A nanobody against a betaproteobacterial blue copper protein

The binder covered a patch of beta strands and neighboring loops, mostly toward the N-terminal end of the target, a blue (type 1) copper domain-containing protein from Betaproteobacteria. This surface offered exposed backbone for hydrogen bonding, along with nonpolar side chains bordered by charged ones. The binder was a nanobody (VHH) of 120 residues. All structures and binding outcomes here came from computation, not experiment.

Target sequence: MQFKPAALTVKRGDRVVWVNRDVVPHNATADKAFASPAIAPGASWATTVSKPGQHAYVCTLHPMMKATLAVK

Starting binder: EVQLVESGGGLVQPGGSLRLSCTTSTSFYIIEDAGWYRQAPGKQRELVASITRGGRTNYADSMKGRFTISRDNARNTVFLEMNNLTTEDTAVYYCNAVLLPGPTVGREYWGQGTQVTVSS

Here is the predicted structure of the unmutated complex.
Amino acid sequence: MQFKPAALTVKRGDRVVWVNRDVVPHNATADKAFASPAIAPGASWATTVSKPGQHAYVCTLHPMMKATLAVK
Amino acid sequence: EVQLVESGGGLVQPGGSLRLSCTTSTSFYIIEDAGWYRQAPGKQRELVASITRGGRTNYADSMKGRFTISRDNARNTVFLEMNNLTTEDTAVYYCNAVLLPGPTVGREYWGQGTQVTVSS
């Protein structure tokens, strides 16, 4: 139960995709940047990232699942 | 930086066939879901076909029966076989894919495109 990679660098305007390969639901939630709905097992979610900076995000269902999205 | 690399475009006579290929510039990135789009001069980019990591395909109605999308996951490559080409198939063909540097998070990429020209 991890975001892999735990740090990803992208550019403004990129479409970023999370794929849930676990048997439980996850989400990807960054305060004031993005918040996915529950991503069912085997499903994915995507968003376009436009705000530059370092965005820490978590699965709110599993608070030890943390990662960073760096937007240049 | 990783890129999607298209090949297989070119000039072909009406009724001919072409096979387009799309792969990554480095084997580190895995192609998740992928598709082929095309854009003819003066027209909007349109979906031709898409394929999931697991192999489920989808085709635009006008391409049904003539075009086949497939993938070889061992070679990290997605293909478009185009048969019975007509001049209306003339366009730049773009590979679009989600590339994953790890198993769960990545981003969508577009290739630079490969020209297909159908002309006698």
């Amino acid at each position: 139960m991890q975001f892999k990679p735990a740090a990803l660098t992208v550019k403004r305007g990129d479409r970023v995709v999370w794929v849930n390969r676990d048997v439980v639901p996850h989400n990807a939630t960054a305060d004031k940047a993005f918040a996915s709905p529950a991503i069912a097992p085997g499903a994915s979610w995507a968003t376009t990232v436009s705000k530059p900076g370092q965005h820490a995000y978590v699965c709110t269902l599993h608070p030890m699942m943390k990662a960073t999205l760096a937007v240049k | 930086e990783v890129q999607l690399v298209e090949s297989g475009g070119g000039l072909v006579q009406p009724g001919g066939s072409l096979r387009l290929s799309c792969t990554t510039s480095t084997s580190f990135y895995i192609i998740e879901d992928a598709g082929w789009y095309r854009q003819a001069p003066g027209k909007q980019r349109e979906l031709v076909a898409s394929i999931t990591r697991g192999g489920r395909t989808n085709y635009a109605d006008s391409m049904k029966g003539r075009f086949t999308i497939s993938r070889d996951n061992a070679r990290n490559t997605v293909f478009l076989e185009m048969n019975n080409l007509t001049t209306e198939d003339t366009a730049v063909y773009y590979c679009n894919a989600v590339l994953l540097p790890g198993p769960t998070v990545g981003r969508e990429y577009w290739g630079q495109g490969t020209q297909v020209t159908v002309s006698s």

Residues are numbered sequentially along each chain, not by an antibody scheme. In the starting model, the binder's CDR3 ran along the target much like an extra strand. Binder Thr104 paired its backbone with target Lys4 and Val19, Val105 with target Lys4, Gly106 with target Val17, and Glu108 with target Arg15. Binder Glu32 in CDR1 and Arg53 in CDR2 both lay near target Arg21. Each trial made one mutation in the template, meaning the best design up to that point.

Trial 1 tested Gly106Tyr in CDR3, which was predicted to worsen binding greatly. The glycine had exchanged backbone hydrogen bonding with target Val17, whereas the tyrosine variant could not be placed on the target with confidence. Glycine allows backbones to approach closely, and there was probably little room for a side chain. The starting design remained the template.

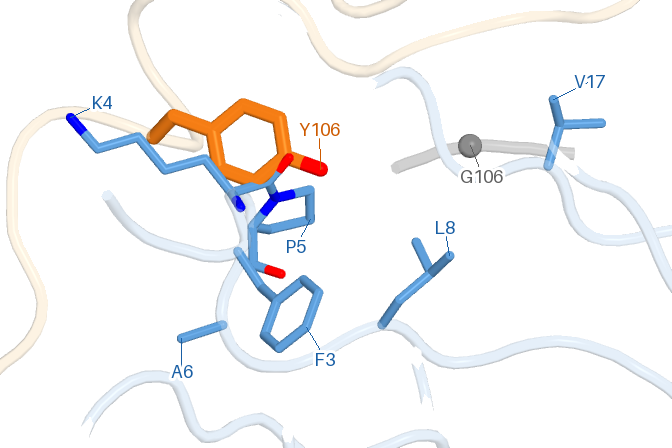
Gly106Tyr laid onto the template's pose, with the old residue in gray, the new side chain in orange, and target residues including Phe3, Leu8 and Val17 in blue. These views use one predicted model apiece and draw its polar contacts as dashes; some don't hold up in repeat predictions, and the text doesn't count them.

In trial 2, adding Gly106Asn to the binder was expected to make binding much weaker. The backbone pairing with target Val17 again gave way to an uncertain placement. Asparagine is much smaller than tyrosine, which suggested that even a modest side chain was too much here. The mutation was dropped.

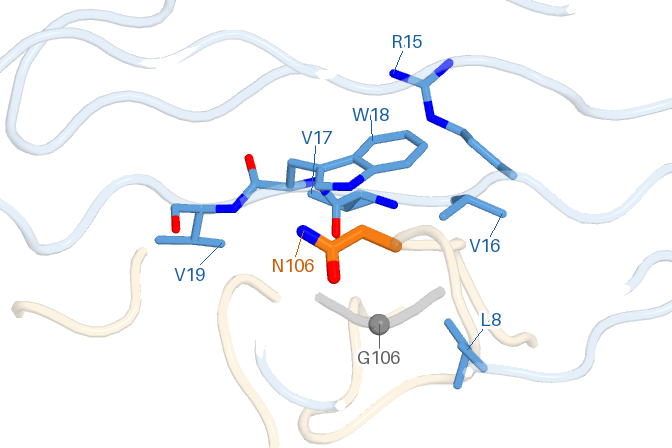
Gly106Asn overlaid on the template's pose, near target Leu8, Val16, Val17 and Trp18.

Trial 3 built Arg107Ile from the template, and the variant was modelled as the stronger binder. The CDR3 arginine had rested against target Val10 and Asp14 and formed a salt bridge with the aspartate. Isoleucine gave up the bridge but kept the packing, while binder Thr104 gained contact with target Arg21. A compact nonpolar side chain beside the target's valine was apparently worth more than the charge pair. This variant became the template.

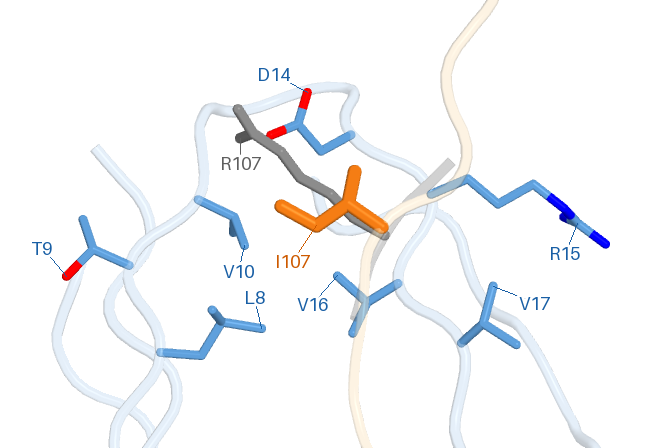
Arg107Ile with target Leu8, Val10, Asp14 and Val16.

The verdict on Thr104Asn in trial 4 was improved predicted binding. Both residues paired their backbone with target Lys4 and Val19 and used their side chain to hydrogen bond to the Lys4 backbone. Asparagine also reached the Val19 backbone, though it lost threonine's contact with target Arg21. Its amide may have been better placed than the hydroxyl to fasten CDR3 to the target's main chain. The mutation joined Arg107Ile in the template.

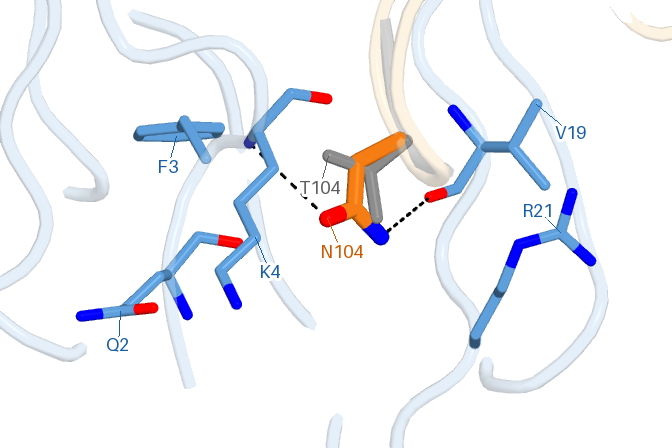
Thr104Asn with target Gln2, Lys4, Val19 and Arg21.

Trial 5 introduced Leu100Glu in CDR3. Relative to the template, computed affinity was sharply lowered. Leucine had only grazed target Val19 and Arg21, and glutamate made a salt bridge with that arginine. The contacts alone did not explain the loss, although leucine may have been supporting the shape of the loop. Leu100 was retained.

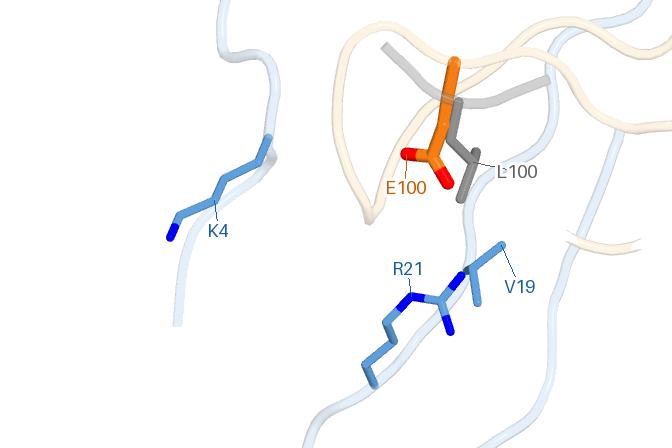
Leu100Glu with target Lys4, Val19 and Arg21.

Trial 6 examined Gly102Trp, which worsened modelled binding by a wide margin. This CDR3 glycine had made only glancing contact with target Lys4 and Pro5, and the variant had no reliable bound arrangement. Sitting between binder Pro101 and Pro103, glycine probably permitted a turn that other residues adopt poorly. The template stayed as it was.

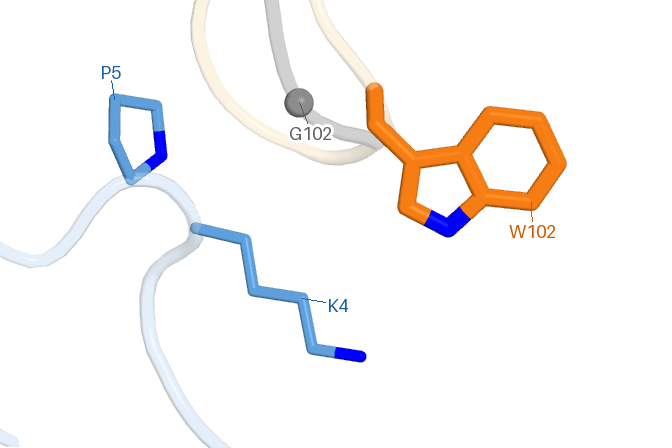
Gly102Trp beside target Lys4 and Pro5.

In trial 7, putting Leu100Ile into the binder was predicted to make binding far weaker. Where leucine had brushed target Val19 and Arg21, isoleucine left the position of the whole binder in doubt. The two residues match in size and differ in where they branch, so shape seemed to matter beyond nonpolar character. The mutation was not kept.

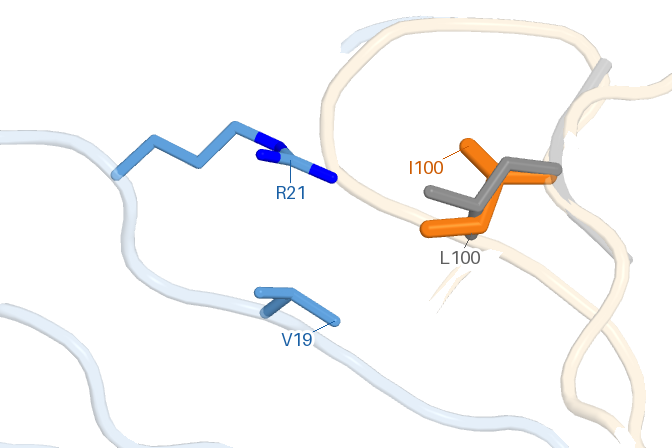
Leu100Ile beside target Val19 and Arg21.

The Glu32Trp variant of trial 8 was computed to be a weaker binder than the template. Tryptophan replaced the CDR1 salt bridge to target Arg21 with packing against target Val19 and Arg21. Binder Arg53 no longer lay near the like charge of target Arg21, but the side chain of binder Asn104 lost its bond to the target's Val19 backbone. The new packing apparently did not repay the lost polar contacts, and Glu32 stayed.

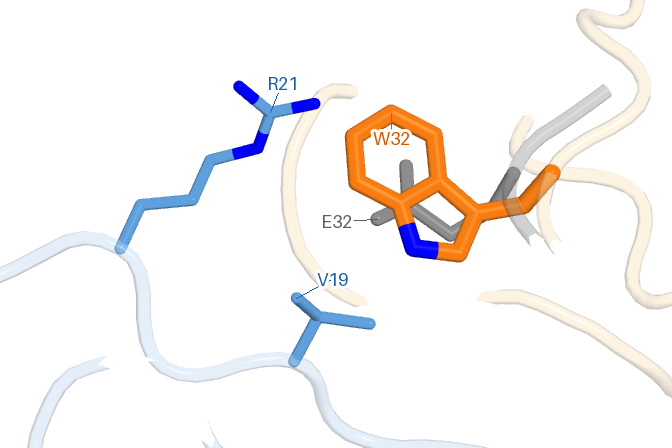
Glu32Trp with target Val19 and Arg21.

For Asn104Ile in trial 9, the result was much poorer predicted binding. Asparagine had held the backbone of target Lys4 and Val19 through both its main chain and its side chain, while the isoleucine variant yielded no trustworthy complex. Isoleucine's side chain cannot hydrogen bond, so it likely left polar groups on the target without a partner. The template kept Asn104.

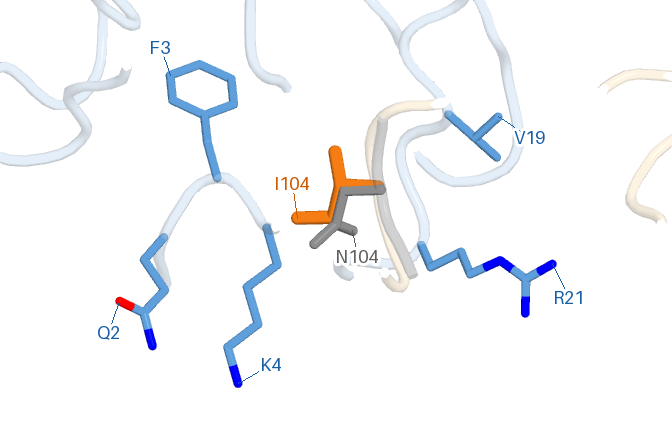
Asn104Ile among target Gln2, Phe3, Lys4 and Val19.

Trial 10 made Gly102Arg. Compared with the template, predicted affinity fell steeply. Glycine's light touch on target Lys4 and Pro5 was replaced by a model too uncertain to interpret. Repulsion from the lysine was possible, but neutral tryptophan had fared similarly, so a need for glycine in the turn was the simpler inference. The mutation was discarded.

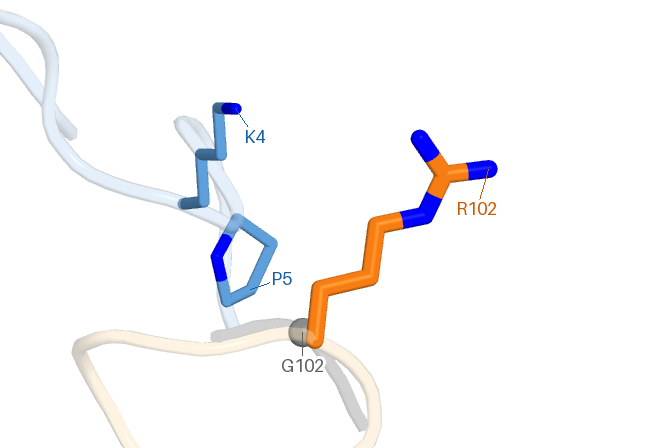
Gly102Arg beside target Lys4 and Pro5.

Trial 11 tested Leu100Tyr, which was expected to worsen binding greatly. Tyrosine packed against target Val19, which leucine had scarcely reached, but the side chain of binder Asn104 lost its bond to that residue's backbone. With charged, beta-branched and aromatic replacements all faring badly, leucine's value plausibly lay in how it fitted within the binder's own loop. It remained in the template.

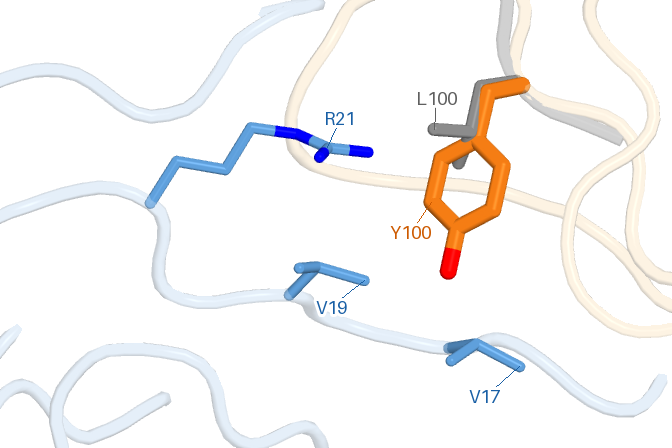
Leu100Tyr with target Val17, Val19 and Arg21.

In trial 12, adding Val105Leu to CDR3 made modelled binding much weaker. Valine had nestled against target Phe3, Lys4 and Trp18. Leucine kept the backbone bond to Lys4 and the contact with Trp18, but its other packing shifted to target Pro5, Leu8 and Val16, and binder Pro101 lost contact with target Pro5. The longer side chain seemed to overfill the site and displace the loop. Val105 was kept.

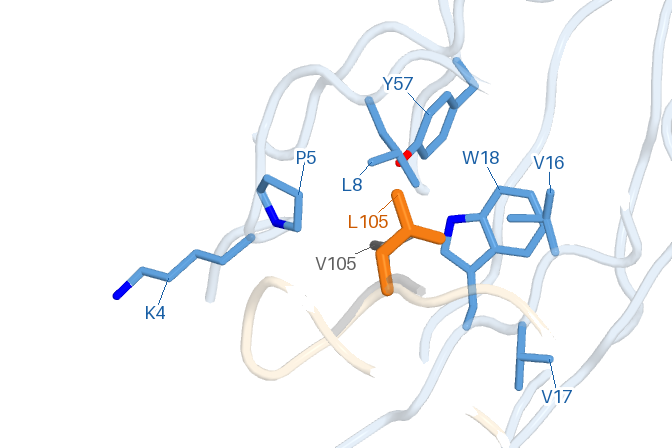
Val105Leu among target Pro5, Leu8, Val16, Trp18 and Tyr57.

Trial 13 built Gly106Val from the template, giving what was predicted to be a far weaker binder. In place of glycine's pairing with target Val17, there was no dependable placement. Valine normally suits beta strands, so this result, together with those for tyrosine and asparagine, pointed to a lack of space for a side chain. The template was unchanged.

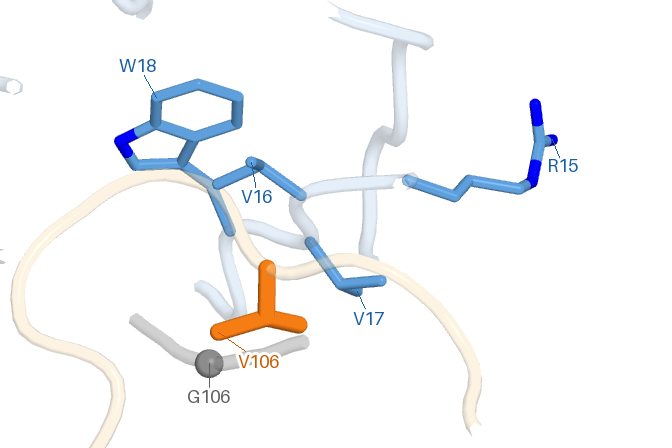
Gly106Val laid onto the template's pose, along target Arg15, Val16, Val17 and Trp18.

The outcome of Ile107Asp in trial 14 was much poorer computed binding. Isoleucine had lain against target Val10 and Asp14, and the aspartate variant found no convincing fit. Aspartate would bring a negative charge near target Asp14, and it lacks the nonpolar surface that both isoleucine and the stem of arginine could offer Val10. Either could have contributed, and Ile107 stayed.

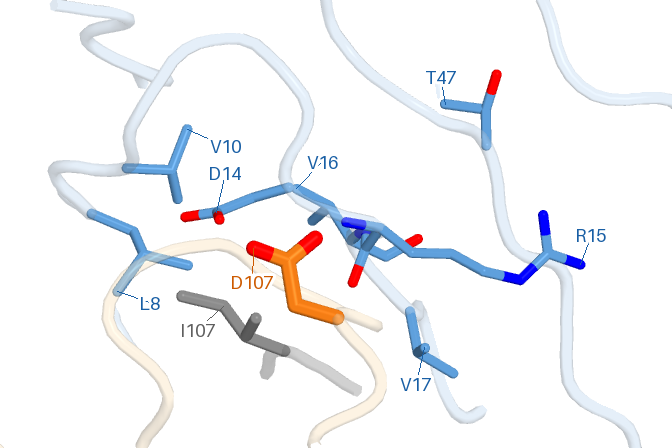
Ile107Asp overlaid on the template's pose, near target Val10, Asp14 and Arg15.

Trial 15 introduced Glu108Ile in CDR3. Relative to the template, predicted affinity was about the same. Isoleucine preserved the backbone bond with target Arg15, but traded glutamate's salt bridge and packing there for contact with target Val17. Binder Glu1 gained packing, and binder Tyr109 a hydrogen bond, with target Lys11. Meanwhile binder Val98 lost contact with target Val17, binder Ile107 lost target Val10, and binder Arg53 was no longer close to target Arg21. Gains and losses appeared to cancel, and the template kept Glu108.

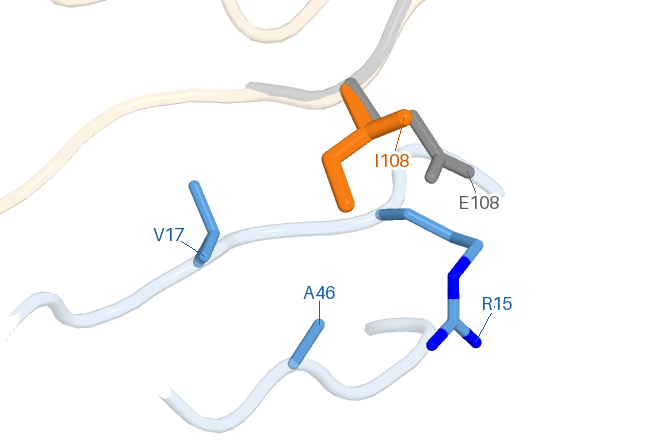
Glu108Ile with target Arg15, Val17 and Ala46.

Trial 16 examined Asn104Gln, which greatly worsened predicted binding. The main-chain pairing with target Lys4 and Val19 survived, but the side chain now bonded to the backbone of target Gln2 and Lys4 instead of Lys4 and Val19. That exchange hardly explained so large a loss, though the longer, more flexible side chain may have fitted less easily than asparagine or threonine. The mutation was dropped.

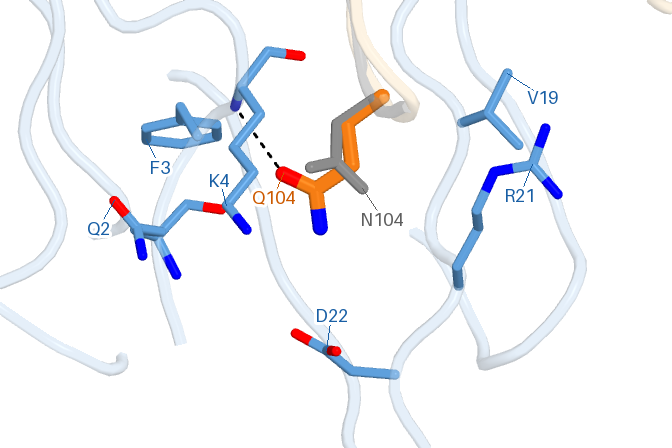
Asn104Gln with target Gln2, Lys4, Val19 and Asp22.

In trial 17, adding Pro103Asp to CDR3 was expected to make binding tighter. Proline had leaned on target Lys4 and made a backbone hydrogen bond to target Arg21. Aspartate kept both and added backbone pairing with Lys4 and a salt bridge with Arg21. The side chain of binder Asn104 also switched from the backbone of target Val19 to that of Gln2, suggesting that its Val19 bond was dispensable. The gain plausibly came from the negative charge, from the backbone NH that proline lacks, or from both. This variant became the template.

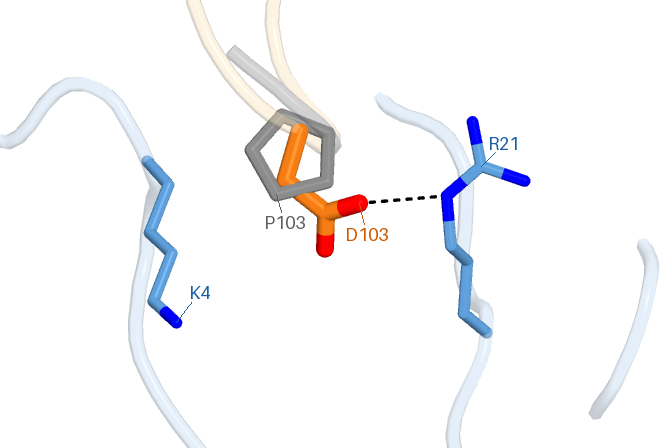
Pro103Asp with target Lys4 and Arg21.

The best design overall carried Pro103Asp, Thr104Asn and Arg107Ile, and was predicted to bind far better than the starting nanobody. Its interface was modelled with confidence and retained the CDR3 backbone pairing. It also showed binder Glu1, in the framework, forming a salt bridge with target Lys11, and binder Glu32 resting against target Val19.

Final binder: EVQLVESGGGLVQPGGSLRLSCTTSTSFYIIEDAGWYRQAPGKQRELVASITRGGRTNYADSMKGRFTISRDNARNTVFLEMNNLTTEDTAVYYCNAVLLPGDNVGIEYWGQGTQVTVSS

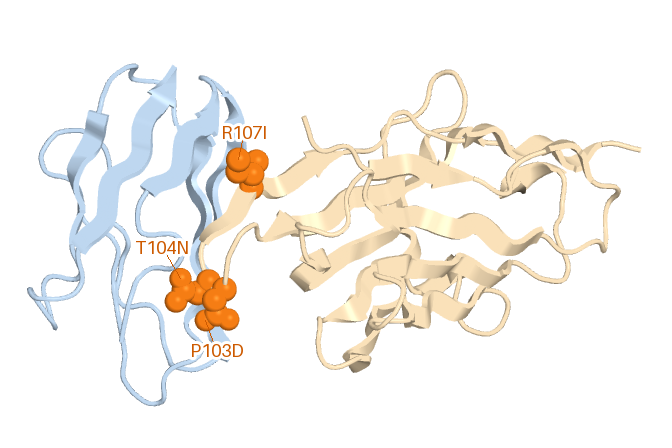
The whole final complex, with the target in pale blue, the binder in pale orange and the side chains that differ from the start as orange spheres.

Against this target, the predictions favored an interface carried by binder residues 103 to 108, with their backbone paired to target Lys4, Arg15, Val17 and Val19. Along that stretch they preferred aspartate at 103 to meet target Arg21, the short amide of asparagine at 104 to bond to the target's backbone, valine at 105 against target Phe3 and Trp18, glycine at 106, and nonpolar isoleucine at 107 against target Val10. Binder position 108 was more forgiving, accepting either glutamate or isoleucine. Outside CDR3, glutamate at binder position 32 suited target Arg21 better than tryptophan did.

The predictions disfavored adding a side chain at binder position 102 or 106, using a longer or nonpolar residue at 104, lengthening 105, and placing an acid at 107. They also disfavored every replacement tried for binder Leu100. Like Gly102, it hardly touched the target, yet it appeared to be needed for presenting the rest of the loop.